The binder covers a patch of β-sheet on its target, a bacterial UPF0033 domain-containing protein, along with the neighbouring loops and one side of a helix. This surface mixes aromatic and aliphatic side chains with several acidic ones, and one strand has backbone groups free for hydrogen bonding.

Target sequence: MKEAKTDYTIDYFLNLEGEPCPFPAMKTVDAYDDMKDGEVIEIISDCPQSINNIPVDAKNRHHEILLVEQNGPTFRYVIRK

The binder is a nanobody (VHH), which starts as: QVQLQESGGGVVGPGGSLRLACAFSGRSSSYYLFAWFRQTPGEERDFVAAISTYDDSTSYGDFVEGRFTITRDNAKNTVNLQMNFLKPEDTADYYCAAQGARGRVGEYNYWGQGTQVTVSS

Computed backbone of the complex, before any changes:
């Protein structure tokens, strides 16, 4: 597992590789409902639109974006609810 | 529909080596983590090793002490556990486990049938 730059532990995960746009954003919202406040989720997506959807939605919901990372075609988001 | 099948168990002498394999069904992106656990009769399962499907990062139980290595082979859809310098204490049933694409870290949803490793003195 890649080391994060800030101190946090991943509590929840969501691997959305292979999910076509725009579905990754919708599935991320679904996952938040399963989480407690303050928990941290790791989200993996290969949908290019996710960079414009997932962080924006997280900000609108007042979640904290801890990491946005791109590794080739794959995006990794770490978000605190 | 998810299937995990272990192989490679057997009997070896102390200090010997074994390589366990876990064949998994479907795409690796259908999983978040693969892991190996072990169990002796009457005891709870002990964590042995885990590997991430995203970046192949690994973790090991304290008792491993650098003797085991977990790897993935995406071409063969297998997760392997190389076990070196085996001790009698390593005698156990070894289980492959996996977390699906979504859920809480540490909650393994899928388990194999187990493969016996016996280290006899």
């Amino acid at each position: 597992m890649k080391e994060a730059k800030t101190d946090y532990t991943i509590d929840y995960f969501l691997n959305l590789e292979g999910e076509p746009c725009p579905f990754p954003a919708m599935k991320t919202v679904d996952a938040y409902d399963d989480m407690k406040d303050g928990e941290v989720i790791e989200i993996i997506s290969d949908c290019p639109q996710s960079i414009n959807n997932i962080p924006v939605d997280a900000k609108n919901r007042h979640h904290e974006i801890l990491l946005v990372e791109q590794n080739g075609p794959t995006f990794r988001y770490v978000i605190r609810k | 529909q998810v299937q995990l099948q272990e192989s490679g168990g057997g009997v070896v002498g102390p200090g010997g080596s074994l390589r366990l394999a876990c064949a998994f069904s479907g795409r690796s992106s259908s999983y978040y983590l693969f892991a190996w656990f072990r169990q002796t009769p009457g005891e709870e399962r002990d964590f042995v090793a885990a590997i991430s499907t995203y970046d192949d990062s690994t973790s090991y139980g304290d008792f491993v002490e650098g003797r085991f290595t977990i790897t993935r082979d995406n071409a063969k859809n297998t997760v392997n556990l190389q076990m070196n310098f085996l001790k009698p204490e390593d005698t156990a049933d070894y289980y492959c486990a996996a977390q699906g694409a979504r859920g809480r870290v540490g909650e393994y949803n899928y388990w194999g049938q187990g493969t016996q490793v016996t280290v006899s003195s």

All structures here are generated by a model, and the effects on binding are predicted from those structures rather than measured. Residues are numbered sequentially along each chain, without an antibody numbering scheme.

At the start, the binder's CDR3 runs along the exposed strand, with A101, G103 and V105 pairing backbone to backbone with target N15, F13 and D11. Between them, binder R102 and R104 form salt bridges with target D34 and E39. CDR1 meets target F13, N15, E17 and E42, while Y54 of CDR2 lies on the sheet. Each mutant is made from, and compared with, the best design so far, called the template.

## Mutant 1: S57→W

Binder S57, in CDR2, has no consistent contact with the target. Swap in S57→W and the binder is predicted to bind much like the template, so the change is not kept.

The tryptophan rests against target K2 and hydrogen bonds to the backbone of E3. Binder Y32 also reaches target K2, and binder Y54 gains hydrogen bonds to target K2 and E42 but leaves R76. Contacts with a chain end, which is often mobile, may be worth little.

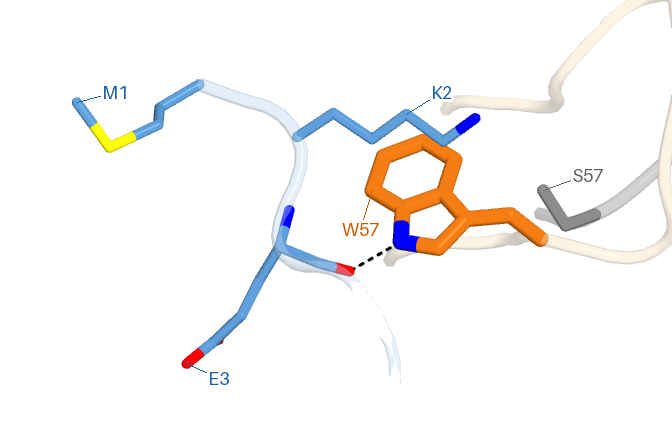
S57→W beside target M1, K2 and E3, with the old side chain in gray, the new one in orange and target residues in blue. These views use one predicted model apiece and draw its polar contacts as dashes; a bond that most other predictions lack is treated as absent in the text.

## Mutant 2: R104→Y

In CDR3, binder R104 lies against target Y12, hydrogen bonds to the backbone of D34 and forms a salt bridge with E39. Predicted binding verdict for R104→Y: much worsened. The template stays.

The model cannot place this mutant reliably, so there are no new contacts to read. Tyrosine lacks arginine's charge and flexible reach, which probably matter beside these acidic residues.

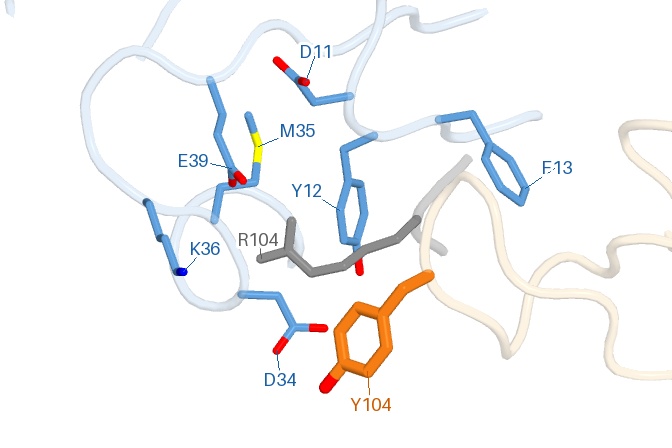
R104→Y laid onto the template's pose, near target Y12, D34 and E39.

## Mutant 3: S29→Y, R104→K, V105→H

Binder S29, in CDR1, makes a backbone hydrogen bond to target N15 and touches E17. Binder R104 pairs with target E39, while its neighbour V105 sits against target I10 and D11. The triple mutant's predicted grip is far looser than before, and none of its changes is kept.

No dependable binding geometry emerges. Keeping a positive charge at 104 is not enough in this combination, though either of the two new rings could also be responsible.

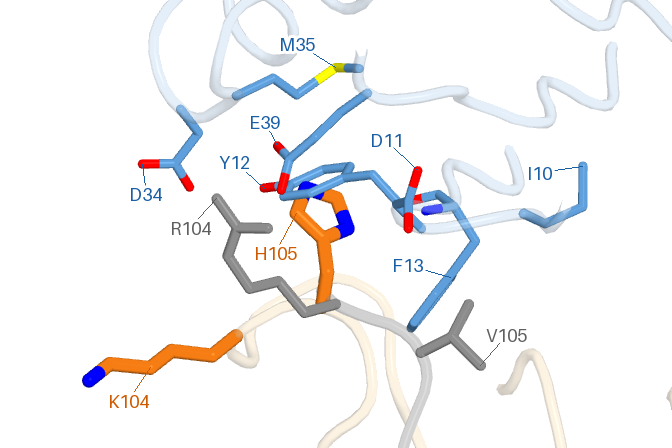
R104→K and V105→H laid onto the template's pose, near target I10, D11, Y12 and E39.

## Mutant 4: Y32→G, Y54→S

Binder Y32, in CDR1, leans on target F13 and hydrogen bonds to E42, and binder Y54 covers target I44, T74 and R76. Swap in Y32→G and Y54→S and the design ends up a far weaker binder in the prediction. Both are dropped.

Where this mutant would sit is uncertain. Removing two rings at once probably takes away much of the packing outside CDR3, but the share of each is unknown.

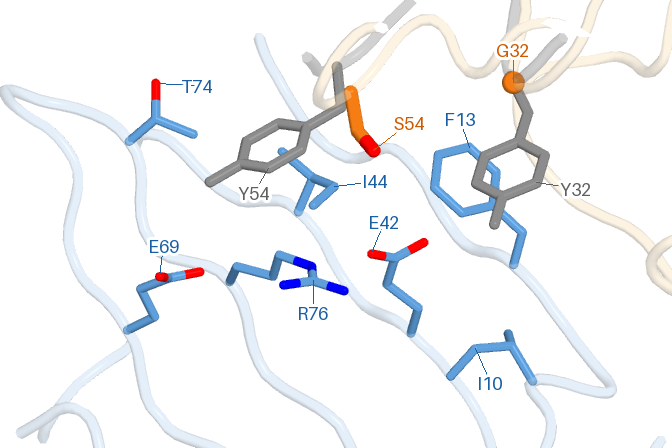
Y54→S and Y32→G with target F13, E42, I44, T74 and R76.

## Mutant 5: Y54→N

Here the only change is to binder Y54, the ring over target I44, T74 and R76. Computed binding verdict for Y54→N: worsened, so the tyrosine stays.

Asparagine only grazes target E42 and I44, and a new contact between binder V105 and target Y12 does not make up for it. A short polar side chain seems unable to cover this partly hydrophobic face of the sheet.

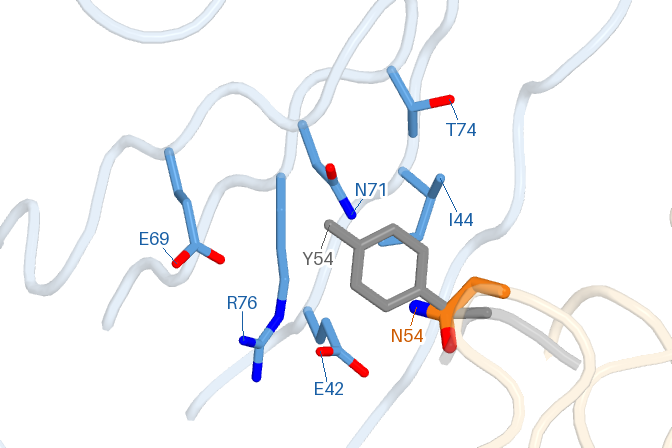
Y54→N with target E42, I44, T74 and R76.

## Mutant 6: Y32→R, R102→W, N109→H

Binder Y32 touches target F13 and E42. Binder R102 lies across target Y12, L14, D30 and A31, with hydrogen bonds to Y12 and the D30 backbone and a salt bridge to D34. N109, late in CDR3, has no regular partner. This mutant's modelled grip is tighter than before, and it becomes the template.

R32 keeps the contact with target F13 and forms a salt bridge with E42. W102 gives up the arginine's polar bonds and nestles against target Y12, F13, L14 and A31, while H109 also reaches target F13. Elsewhere, binder Y54 gains contact with target E69 and hydrogen bonds to N71, and binder R104 loses its bond to the target D34 backbone. Charge pairing and aromatic packing may both help, but this mutant cannot separate them.

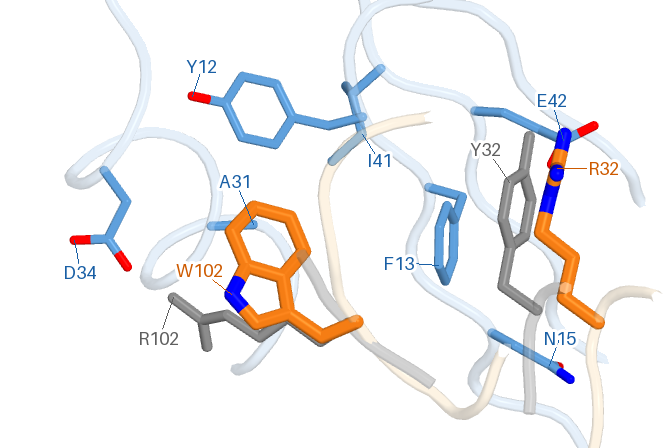
R102→W and Y32→R with target Y12, F13, A31, D34 and E42.

## Mutant 7: R32→Y

This change restores tyrosine at binder position 32, where arginine touches target F13 and pairs with E42. Swap in R32→Y and the design is predicted to end up a weaker binder, so R32 remains.

Tyrosine still meets target F13 but offers E42 only a hydrogen bond. Binder S29 and Y54 lose some contacts, while binder W102 picks up target I41. The reversal isolates a benefit from R32, most likely its charge facing the glutamate.

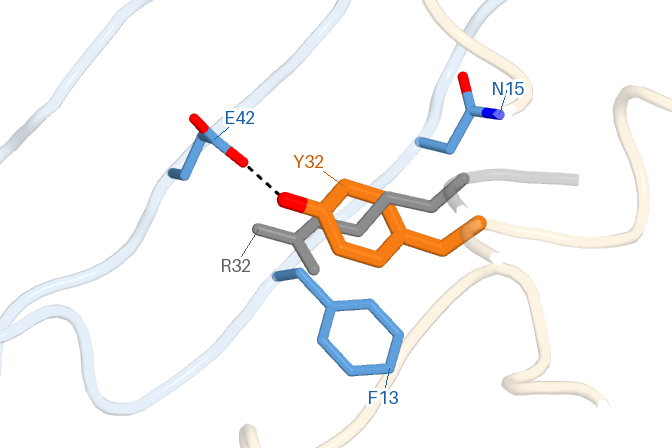
R32→Y with target F13, N15 and E42.

## Mutant 8: E107→Y

Binder E107, in CDR3, only brushes target F13. Predicted binding verdict for E107→Y: worsened. The template keeps its glutamate.

The tyrosine finds no lasting partner. Binder Q99 loses target F13 and binder Y54 loses target E69 and a hydrogen bond to N71, although binder W102 gains target D34. Direct contacts at 107 do not explain the result, which may reflect a shift in the loop.

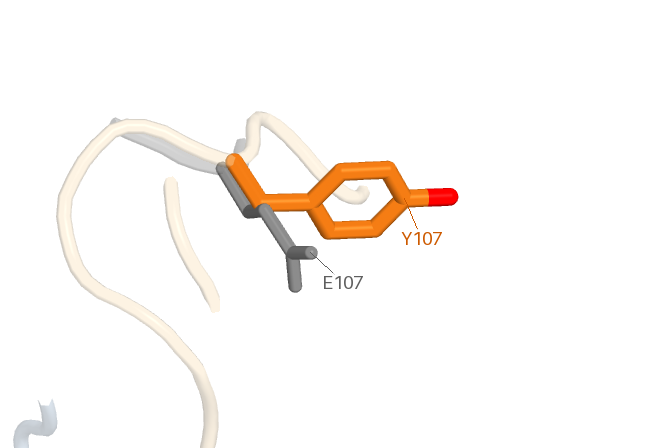
E107→Y, with no target residue close enough to be drawn.

## Mutant 9: Y54→H

In the template, binder Y54 spans target I44, E69, N71, T74 and R76 and hydrogen bonds with N71. The Y54→H mutant's computed grip is looser than before, and the change is set aside.

Histidine touches just target E17 and I44. Binder H109 also comes off target F13, while binder W102 adds target I41. A smaller, more polar ring apparently cannot do the tyrosine's job.

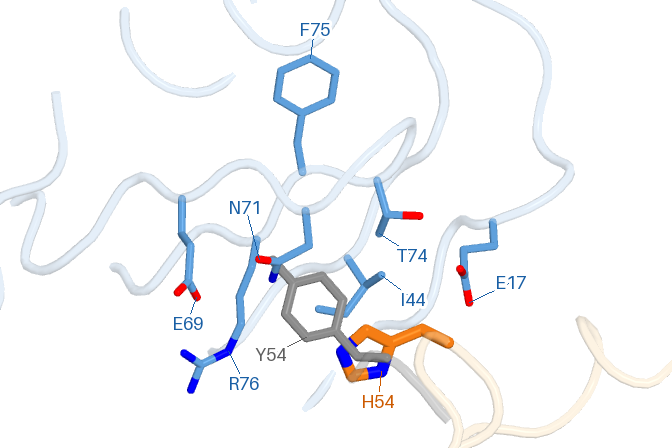
Y54→H with target E17, I44, N71, T74 and R76.

## Mutant 10: Y54→E, W102→R, V105→K

Three packing residues become charged. Binder Y54 covers the sheet around target I44, binder W102 meets target Y12, F13, L14 and A31, and binder V105 touches target I10, D11 and Y12. Swap in all three changes and the expected result is a far weaker binder. The template is unchanged.

The model finds no convincing placement. The starting design accommodates arginine at 102, so suspicion falls more on the cost of burying charges at 54 and 105, though neither is tested alone.

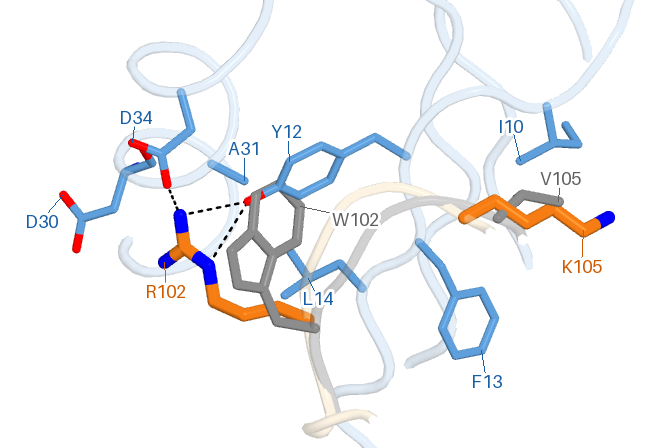
W102→R and V105→K with target I10, Y12, L14, A31 and D34.

## Mutant 11: Y54→F

This change removes only the hydroxyl from binder Y54, which lies among target I44, E69, N71, T74 and R76. Modelled binding verdict for Y54→F: improved. This mutant is the new template.

Phenylalanine keeps all that packing and its own backbone hydrogen bond to target N71, and it adds target Q70. The hydrogen bond to the N71 backbone is gone. The site appears to reward the hydrophobic ring, and the hydroxyl may cost more to strip of water than its bond repays.

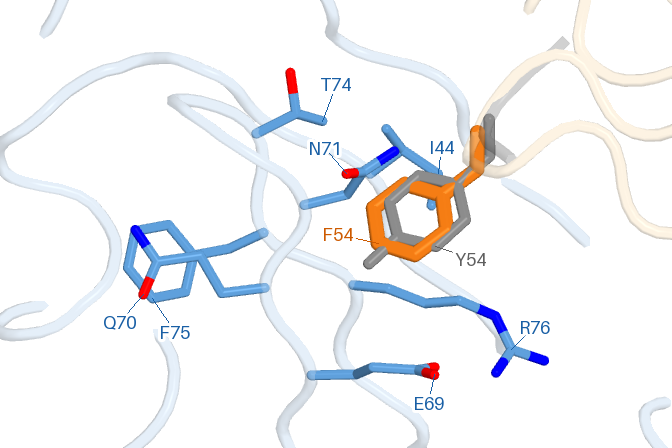
Y54→F with target I44, E69, Q70, N71, T74 and R76.

## Mutant 12: S52→R, A101→K

Binder S52, in CDR2, makes no stable contact, and binder A101 pairs through its backbone with target N15. The double mutant's predicted grip is tighter than before, and both changes enter the template.

K101 keeps the same backbone bond, while R52 sits near target R76, a like charge that would normally repel it. These contacts do not account for the gain. Extra positive charge may suit the generally acidic surface, but neither change can be credited alone.

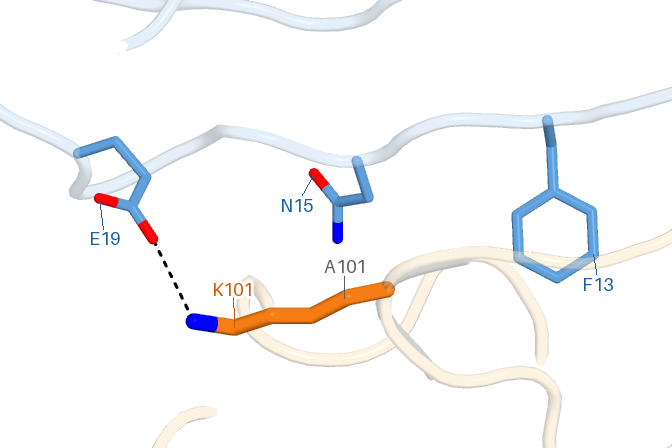
A101→K with target F13, N15 and E19.

## Mutant 13: S30→P, Y31→M, F54→V

Binder S30 and Y31, in CDR1, only skim target N15. Binder F54 now covers target I44, E69 to N71 and T74 to R76. Swap in these three changes and the design ends up with far weaker predicted binding, so none is carried forward.

P30 and M31 remain at the fringe, and V54 reaches only target E17 and T74. Binder S29 loses target N15 and E17, while binder W102 gains target I41. Loss of the ring is a likely cause, and proline may also distort CDR1.

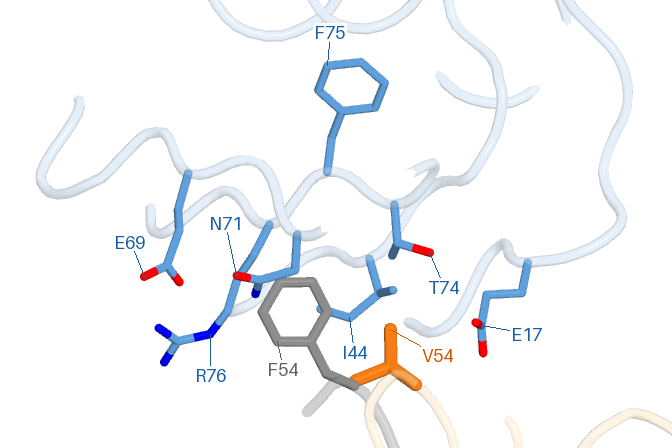
F54→V with target E17, I44, T74 and R76.

## Mutant 14: R32→Y, F54→N

Binder R32 supplies the salt bridge to target E42, and binder F54 the broad contact with the sheet. Computed binding verdict for R32→Y with F54→N: much worsened. The template stands.

Y32 touches target F13 and E42, with a hydrogen bond in place of the salt bridge, and N54 retains only target I44. Binder W102 trades target F13 for I41, and binder Y31 gains a backbone bond to target N15. The result agrees with mutants 5 and 7, suggesting that both changes contribute.

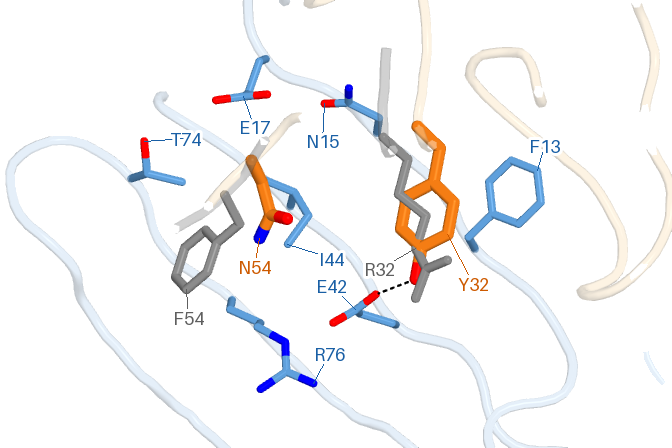
F54→N and R32→Y with target F13, E42, I44, T74 and R76.

## Mutant 15: R32→P, G100→Y, V105→Q

Binder R32 engages target F13 and E42. In CDR3, G100 lightly touches target F13 and N15, and V105 lies along target I10 to Y12 with a backbone bond to D11. This mutant's expected grip is far looser than before, and it is discarded.

Its position on the target is unresolved. Proline cannot form the salt bridge, tyrosine may crowd the loop, and glutamine puts a polar group beside target I10. Any of these could contribute.

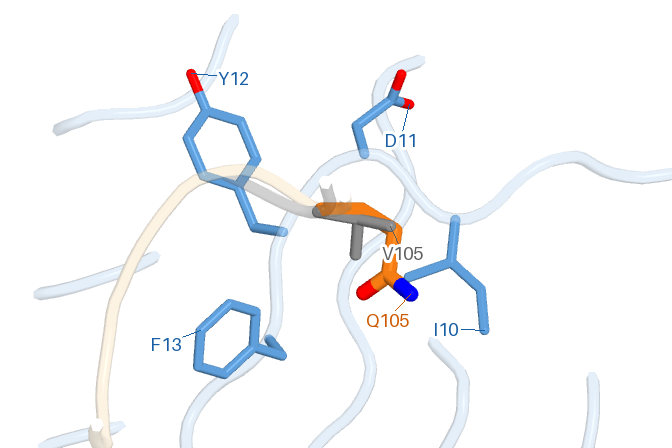
V105→Q with target I10, D11, Y12 and F13.

## Mutant 16: G103→Y

Binder G103 sits in the middle of the paired stretch of CDR3, bonded backbone to backbone with target F13. Swap in G103→Y and the design is predicted to be a far weaker binder. Glycine stays.

The model gives no trustworthy complex. There is probably no room for a large side chain where the backbones meet, or the loop may need a conformation that glycine adopts more easily.

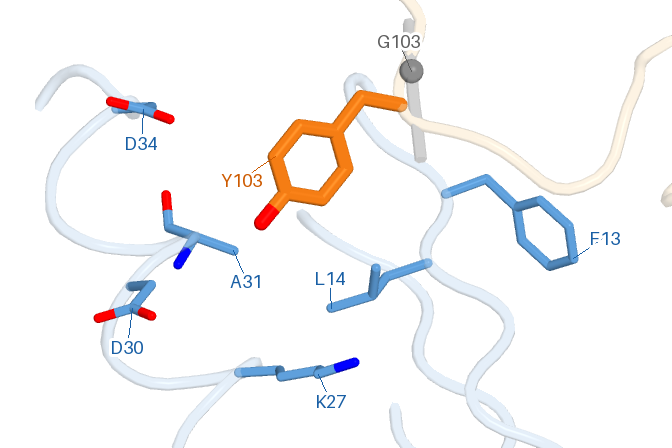
G103→Y with target F13, L14, D30, A31 and D34.

## The final design

The best design overall is mutant 12, which carries Y32→R, S52→R, Y54→F, A101→K, R102→W and N109→H. It is predicted to bind far better than the start, and its interface is modelled with confidence.

Final sequence: QVQLQESGGGVVGPGGSLRLACAFSGRSSSYRLFAWFRQTPGEERDFVAAIRTFDDSTSYGDFVEGRFTITRDNAKNTVNLQMNFLKPEDTADYYCAAQGKWGRVGEYHYWGQGTQVTVSS

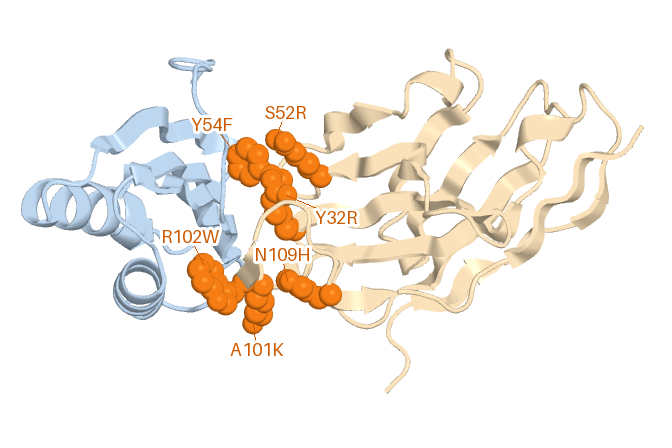
The whole final complex, with the target in pale blue, the binder in pale orange and the side chains that differ from the start as orange spheres.

## What this target wants from a binder

The predictions favor a CDR3 whose backbone, at 101, 103 and 105, pairs with target N15, F13 and D11. Within it, they favor keeping glycine at 103 and arginine at 104, which faces target Y12 and E39. Outside CDR3, binder position 54 does best with a large hydrophobic ring over target I44 and its neighbours, phenylalanine ahead of tyrosine. Position 32 does best with arginine opposite target E42.

Binder W102 and H109 add ring packing around target F13, and binder R52 and K101 add positive charge, but these four are supported only in combination. Likewise, valine at 105 seems to suit target I10, though it is only ever replaced alongside other changes.

The predictions argue against small or polar side chains at 54, giving up the charge at 32, and tyrosine at 103, 104 or 107. A tryptophan at 57 that reaches the target's N-terminus adds contacts without any clear predicted gain.